Client: What stands out about the binding site on this amidohydrolase from Mesorhizobium?

Consultant: An arginine on a target helix, which meets two acidic side chains and a leucine of the starting nanobody. All structures and binding outcomes here are computed predictions, not experimental measurements.

Client: Here is the target: MSNFVLIENGVVVQSDRTGDQPGGFTAAPEEVCPGYLFDGQIFTAPDPSPPERPMVPKSVVQARIIEAGKMPDAYAALTQNAVYFARWFAPDRPEVYCDDPDAIQLVTALGLDPNAILAPA

And the starting nanobody: DVQLVESGGGLVNPGGSLRLSCAASGRTFSSLLMGWFRQAPGKEREFVVAIDSDGFTDDAVSLEGRFTISRDNAKNTVYLQINSLRPEDTAVYYCASRRAGLLMLGLDAKNFDYWGQGTLVTVSS

The predicted pose of the binder on its target:
């Protein structure tokens, strides 16, 4: 089965599978459909949107650290520098990325498992 | 992948100054925490100074503020200004990077993902 496509600005905008090549259309592999990208030689499916990086509320992280009995040590680490305090306790930024490398380092330094403490809520 | 290339090392007199450069490859430079380490002969690699993606810096207290880091995101380059050079500053200086986080914890060498090959600074005397 023949597939012919119309390309505008590097994007496939129409396909024709009737067997005759319409004027201005380009021959394409069978799987190519509107939305595909064309660089002049190769058709490529558009990338799916990347998943968002998960976040966890800082209040949940603190509750988990409290339950593990390590909040005094976490408090000492977070207050050793006024910038750390301001960044962690900012009221308009109530979440932290689950994969934040500084959060991982903090939790690891407490002797706790980052995969448990920083898991999504 | 990030590639880091240091330059600017050489022989300097005590009390002098030197500026090291570290060029980074790739378009992720603005999201990196950049740091400088050094290793003197027969010693372990030690932390010198770091700068996060927001420009906040942290330096080793023992170096008495003689080492200043800066970054130029337009040029994908980080700099180390070394002032009041002493013979004990003789070392290979390494540029290193890791992903920036919310804070600046974990500035030990083991937490840095990418390393340059180093540039030698020799302080004569």
């Amino acid at each position: 089965m023949s597939n012919f496509v119309l390309i505008e600005n590097g994007v496939v905008v129409q396909s024709d599978r009737t067997g005759d090549q319409p004027g201005g259309f380009t021959a394409a592999p069978e799987e190519v459909c509107p939305g595909y990208l064309f660089d002049g030689q190769i058709f490529t499916a558009p990338d799916p949107s990347p998943p968002e990086r998960p976040m966890v509320p800082k209040s949940v992280v603190q509750a988990r650290i409290i339950e593990a009995g390590k909040m005094p040590d976490a408090y000492a680490a977070l207050t050793q520098n006024a910038v750390y305090f301001a960044r962690w306790f900012a009221p308009d930024r109530p979440e932290v990325y689950c994969d934040d490398p500084d959060a991982i380092q903090l939790v690891t330094a407490l002797g706790l498992d980052p995969n448990a403490i920083l898991a999504p809520a | 992948d990030v590639q880091l290339v240091e330059s600017g090392g050489g022989l300097v007199n005590p009390g002098g100054s030197l500026r090291l450069s570290c060029a980074a490859s790739g378009r992720t430079f603005s999201s990196l925490l950049m740091g400088w380490f050094r290793q003197a002969p027969g010693k372990e690699r030690e932390f010198v100074v770091a700068i996060d993606s927001d420009g906040f810096t942290d330096d080793a207290v023992s170096l008495e503020g003689r080492f200043t880091i800066s970054r130029d995101n337009a040029k994908n380059t980080v700099y180390l200004q070394i002032n009041s050079l002493r013979p004990e500053d003789t070392a290979v200086y390494y540029c290193a990077s890791r992903r920036a986080g919310l804070l600046m914890l974990g500035l030990d060498a083991k937490n840095f993902d990418y390393w340059g090959q180093g540039t030698l600074v020799t302080v004569s005397s």

Consultant: Numbering runs sequentially along each chain, with no antibody scheme. That arginine is Arg87, salt-bridged by the binder's CDR2 residues Asp52 and Asp54. The binder's CDR3 lies against target Tyr84 and Trp88 and hydrogen-bonds through its backbone to target Asp102.

Client: The first trial makes the binder substitutions Asp54Glu, Leu102Ile and Leu103Phe. What happens?

Consultant: It comes out ahead in the prediction and becomes the working design. The longer Glu54 keeps the bridge to target Arg87 and also reaches Arg93. Ile102 retains leucine's contacts and adds packing against target Asp100. Phe103 still meets target Tyr84 and Asp102, but its ring extends to Leu78 and Trp88, plausibly filling a hydrophobic patch. Binder Arg99 loses a hydrogen bond, while Leu105 gains some packing. No substitution can be credited alone.

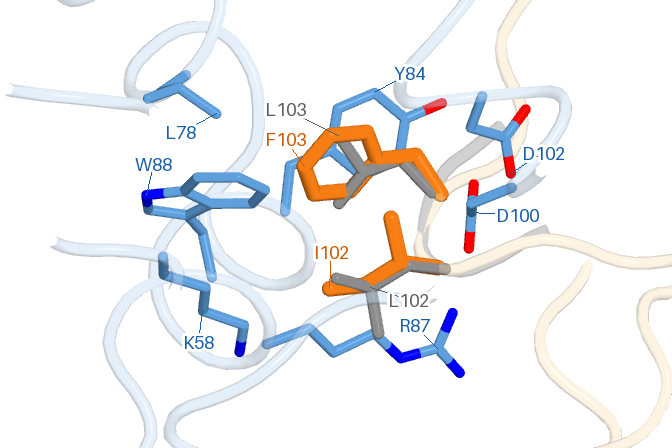
Leu102Ile and Leu103Phe near target Tyr84, Arg87 and Trp88, with old side chains gray, new ones orange and target residues blue. Here and below, any dashes link polar atoms that lie close in one sampled model; some don't hold up in repeat predictions, and the text doesn't count them.

Client: What about Glu54Asp, Arg99Pro and Ile102Phe?

Consultant: That variant is predicted to bind far worse than the working design, and no reliable pose emerges. Proline removes binder Arg99's salt bridge to target Asp99 and constrains CDR3, while phenylalanine may crowd target Arg87 and Trp88. Asp54 served in the starting design, so it seems a less likely cause.

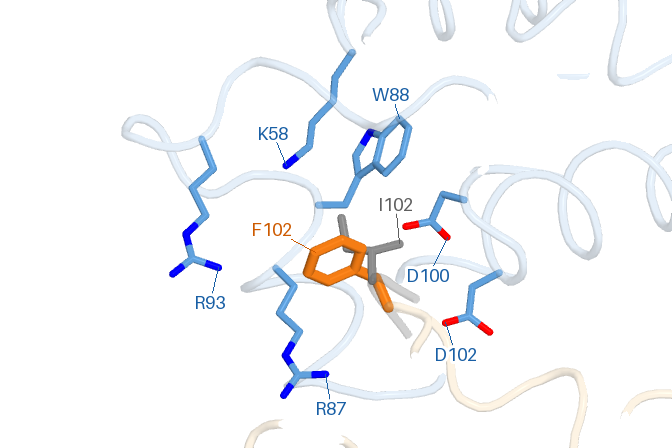
Ile102Phe overlaid on the earlier pose, near target Arg87 and Trp88.

Client: And Asp52Glu, Phe103Leu and Asn111Gly?

Consultant: They underperform badly in silico, leaving the binder's placement uncertain. Glutamate keeps the charge but may misalign the bridge to target Arg87, and leucine gives up the ring's reach. Binder Asn111 only grazes target Gln105, so it has little contact to lose.

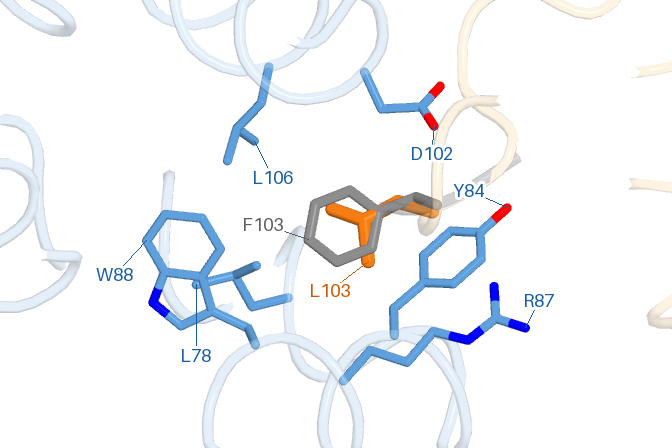
Phe103Leu overlaid on the earlier pose, among target Leu78, Tyr84 and Trp88.

Client: How do Ile102Val, Phe103Ser and Leu105Ile fare?

Consultant: They come out far behind in the prediction, without a dependable complex. Valine and serine strip hydrophobic surface from beside target Trp88. Isoleucine branches closer to the backbone than leucine, which could disturb packing against target Tyr84, Gln105 and Leu106.

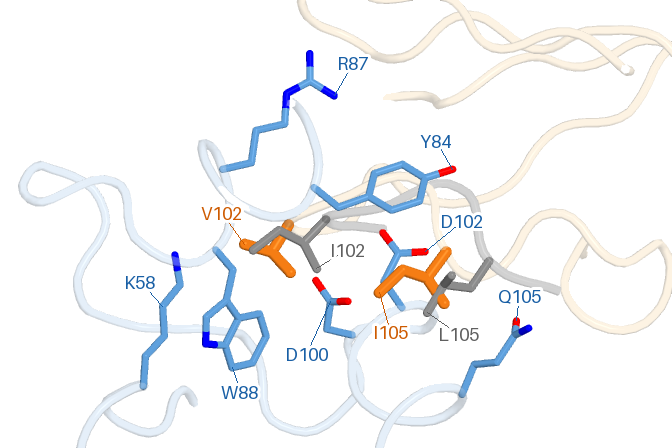
Ile102Val and Leu105Ile near target Tyr84, Trp88 and Gln105.

Client: What does Ala100Gln do alone?

Consultant: It gives a better predicted binder and is carried forward. Alanine at this CDR3 position brushes target Pro101, and glutamine also brushes Arg87. Such faint contacts don't really explain the gain.

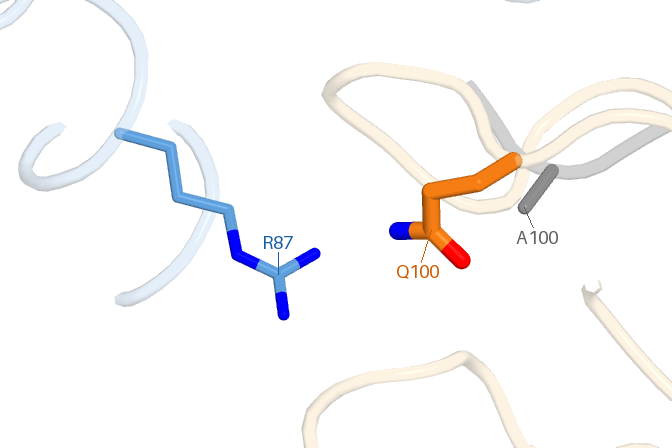
Ala100Gln beside target Arg87.

Client: And Lys110Arg?

Consultant: It comes out about level in the prediction, so the working design keeps lysine. Both side chains are positive, and neither touches the target consistently from this part of CDR3.

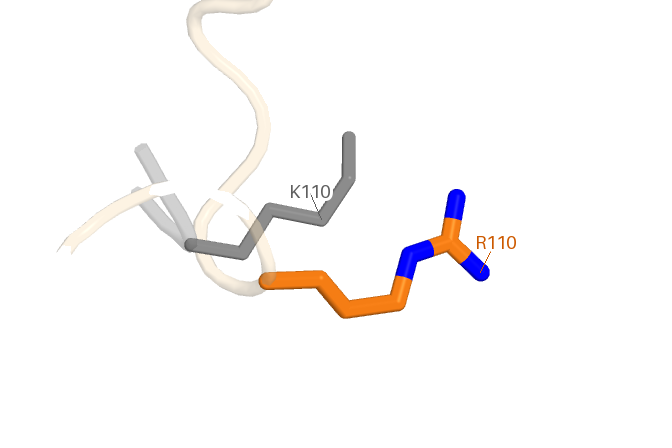
Lys110Arg, with no target residue close enough to be drawn.

Client: What comes of Asp52His, Met104Tyr and Leu105Gly?

Consultant: A much poorer predicted binder, in a shifted pose. His52 loses the bridge to target Arg87, and Gly105 gives up leucine's packing, merely skimming target Asp102. Tyr104 trades a backbone hydrogen bond to target Tyr84 for one to Asp102, and both packs against and hydrogen-bonds to Arg87. Binder Phe56 also leaves target Val83. The new contacts apparently cannot repay those losses.

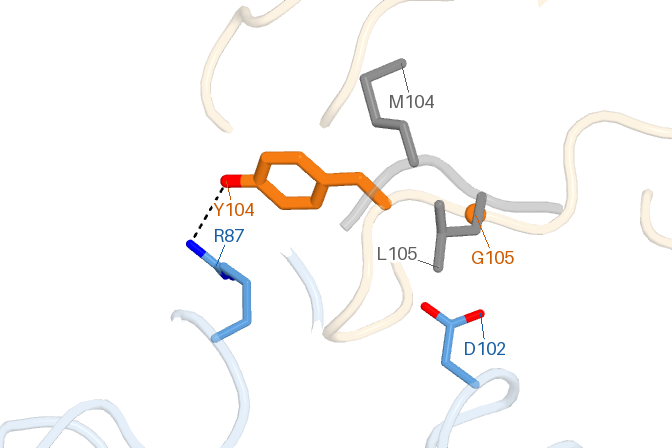
Met104Tyr and Leu105Gly near target Arg87 and Asp102, with the old binder overlaid on the new pose.

Client: Suppose we take Asp52Trp, Glu54Trp and Gly106Lys?

Consultant: Binding is predicted to be much worse, with no trustworthy pose. Bulky, neutral tryptophans replace both acids facing target Arg87, removing the bridge to Arg93 too. Lysine also adds bulk where glycine skirts target Asp102 and Gln105.

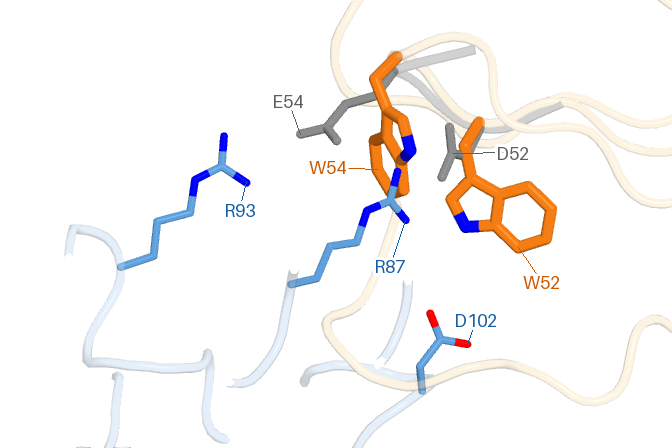
Asp52Trp and Glu54Trp overlaid on the earlier pose, near target Arg87 and Arg93.

Client: How about Phe56Leu, Asp108Asn and Asn111His?

Consultant: This variant outperforms the working design in silico and replaces it. In CDR2, Phe56 packs against target Val83, whereas Leu56 also meets Tyr84 and Arg87, perhaps because it settles more closely against the helix. His111 turns a glancing contact with target Gln105 into a hydrogen bond. Binder position 108 makes no lasting contact either way. The individual contributions remain unresolved.

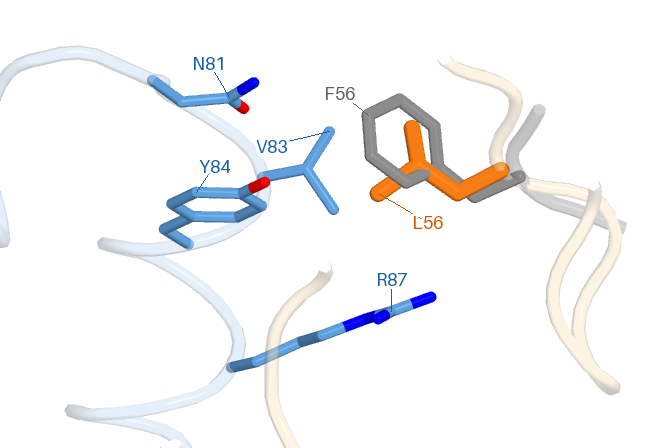
Phe56Leu beside target Val83, Tyr84 and Arg87.

Client: What happens with Asp52Tyr, Gly101Gln and Phe103Leu?

Consultant: They fall far behind in the prediction, and no convincing complex forms. The binder loses an acid at target Arg87 and its ring beside Trp88. Gly101 lies lightly against target Arg87, Asp100, Pro101 and Asp102, where glutamine may lack room.

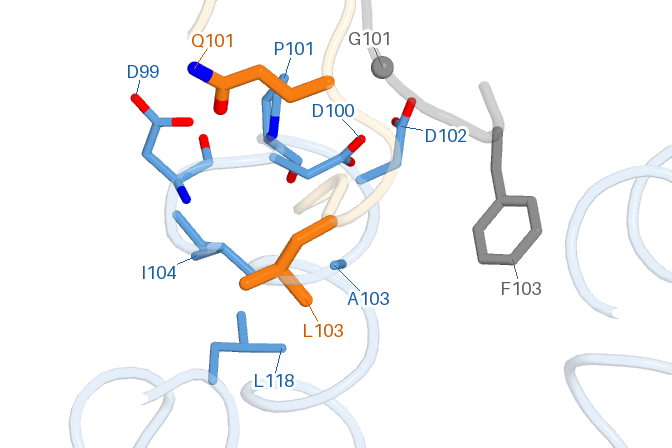
Gly101Gln and Phe103Leu overlaid on the earlier pose, near target Asp100, Pro101 and Asp102.

Client: And Phe103His by itself?

Consultant: It is predicted to bind far worse, and the pose becomes unreliable. Here the substitution is isolated. Histidine is still a ring, but smaller and more polar. Since leucine supports a pose in the starting design, I infer that target Leu78, Tyr84 and Trp88 need hydrophobic bulk more than ring shape alone.

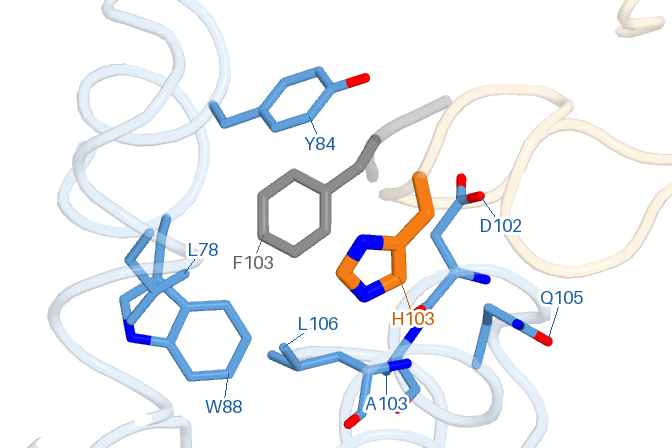
Phe103His overlaid on the earlier pose, among target Leu78, Tyr84 and Trp88.

Client: What about just Ile102Gln?

Consultant: It underperforms severely in silico. Glutamine keeps the backbone hydrogen bonds to target Asp100 and Asp102, packs against Val96 and Asp100, and bonds to the backbone of Tyr97. However, it loses isoleucine's packing against target Arg87 and Trp88 and the backbone bond to Arg87. That suggests a new polar contact is a poor exchange for this hydrophobic fit.

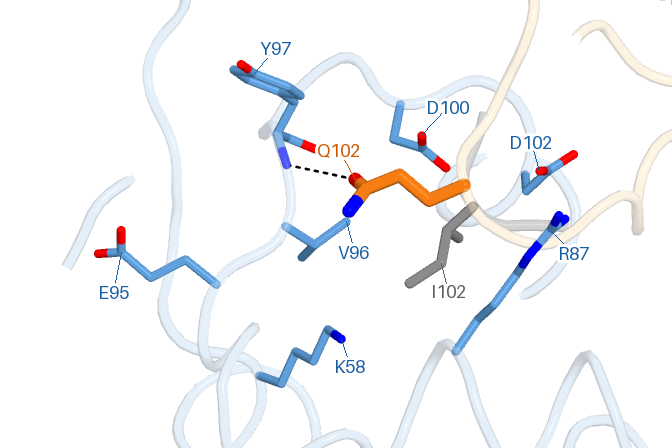
Ile102Gln near target Arg87, Val96, Tyr97 and Asp100.

Client: Where do Asp52Glu, Leu56Val and Gly101Ile land?

Consultant: Far behind in the prediction, with the binding arrangement unresolved. Glutamate again lengthens an acid facing target Arg87, valine may fall short of leucine's contacts along the helix, and isoleucine could crowd the target loop around Asp100.

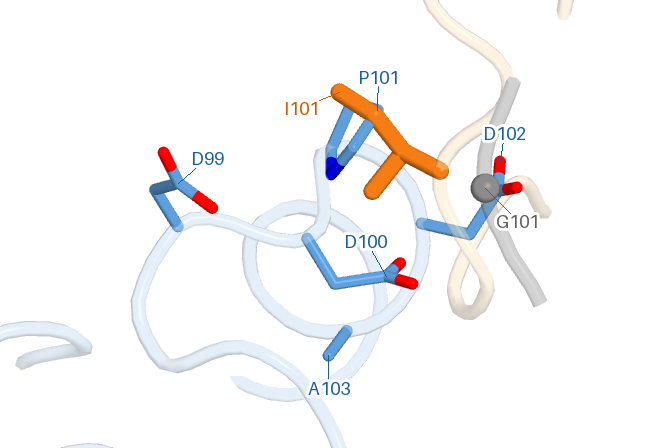
Gly101Ile overlaid on the earlier pose, near target Asp100, Pro101 and Asp102.

Client: And Asp52Tyr, Phe103Asn and Met104Lys?

Consultant: They make a far poorer predicted binder, lacking a credible pose. Tyrosine cannot form the salt bridge, and asparagine puts a small polar group against the hydrophobic patch. Met104 bonds to target Tyr84 through its backbone, so lysine's effect is less clear.

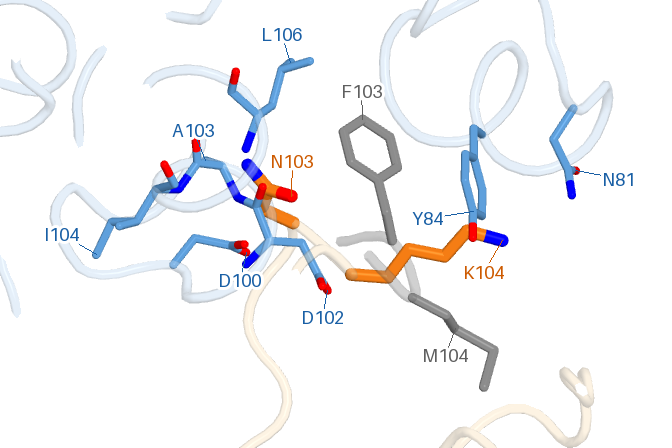
Phe103Asn and Met104Lys overlaid on the earlier pose, near target Tyr84 and Asp102.

Client: What of Leu56Gly, Ile102Phe and Gly106Ser?

Consultant: These are predicted to bind much worse, and no settled pose appears. Glycine erases leucine's packing against target Val83, Tyr84 and Arg87, and phenylalanine may again be too large. Serine might disturb the backbone hydrogen bond that binder Gly106 now makes to target Asp102.

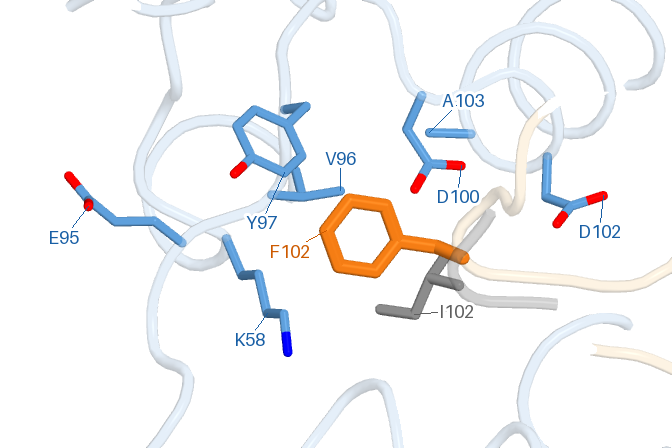
Ile102Phe overlaid on the earlier pose, near target Val96, Tyr97 and Asp100.

Client: Which design is best overall?

Consultant: The one carrying Asp54Glu, Phe56Leu, Ala100Gln, Leu102Ile, Leu103Phe, Asp108Asn and Asn111His. It is predicted to bind far better than the start, with a confidently modelled interface.

Its sequence is: DVQLVESGGGLVNPGGSLRLSCAASGRTFSSLLMGWFRQAPGKEREFVVAIDSEGLTDDAVSLEGRFTISRDNAKNTVYLQINSLRPEDTAVYYCASRRQGIFMLGLNAKHFDYWGQGTLVTVSS

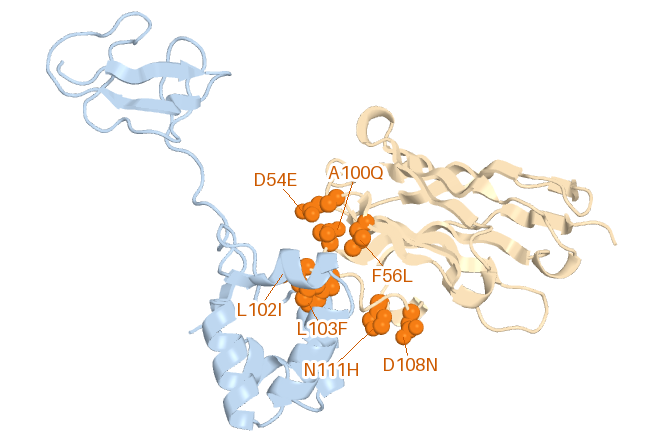
The final complex, with the target pale blue, the binder pale orange and side chains that differ from the start as orange spheres.

Client: So what does this target want from a binder?

Consultant: The predictions favor a hydrophobic CDR3 core: Ile102 against target Arg87 and Trp88, Phe103 against Leu78, Tyr84 and Trp88, and Leu105 against Tyr84 and Leu106. That loop's backbone should stay positioned to hydrogen-bond to target Asp102.

Around the core, they favor complementary charges, with binder Asp52 and Glu54 facing the target's arginines, and binder Arg98 and Arg99 pairing with target Asp102 and Asp99 respectively. The best design also has Leu56 packed along the target helix, His111 bonded to target Gln105, and Gln100, whose benefit is unexplained.

The clearest thing to avoid is a polar side chain at binder position 102 or 103. Replacing the binder's Asp52, Gly101 or Gly106, shrinking Leu56, altering Leu105 or putting phenylalanine at 102 also looks unfavorable, though each appears only alongside other substitutions.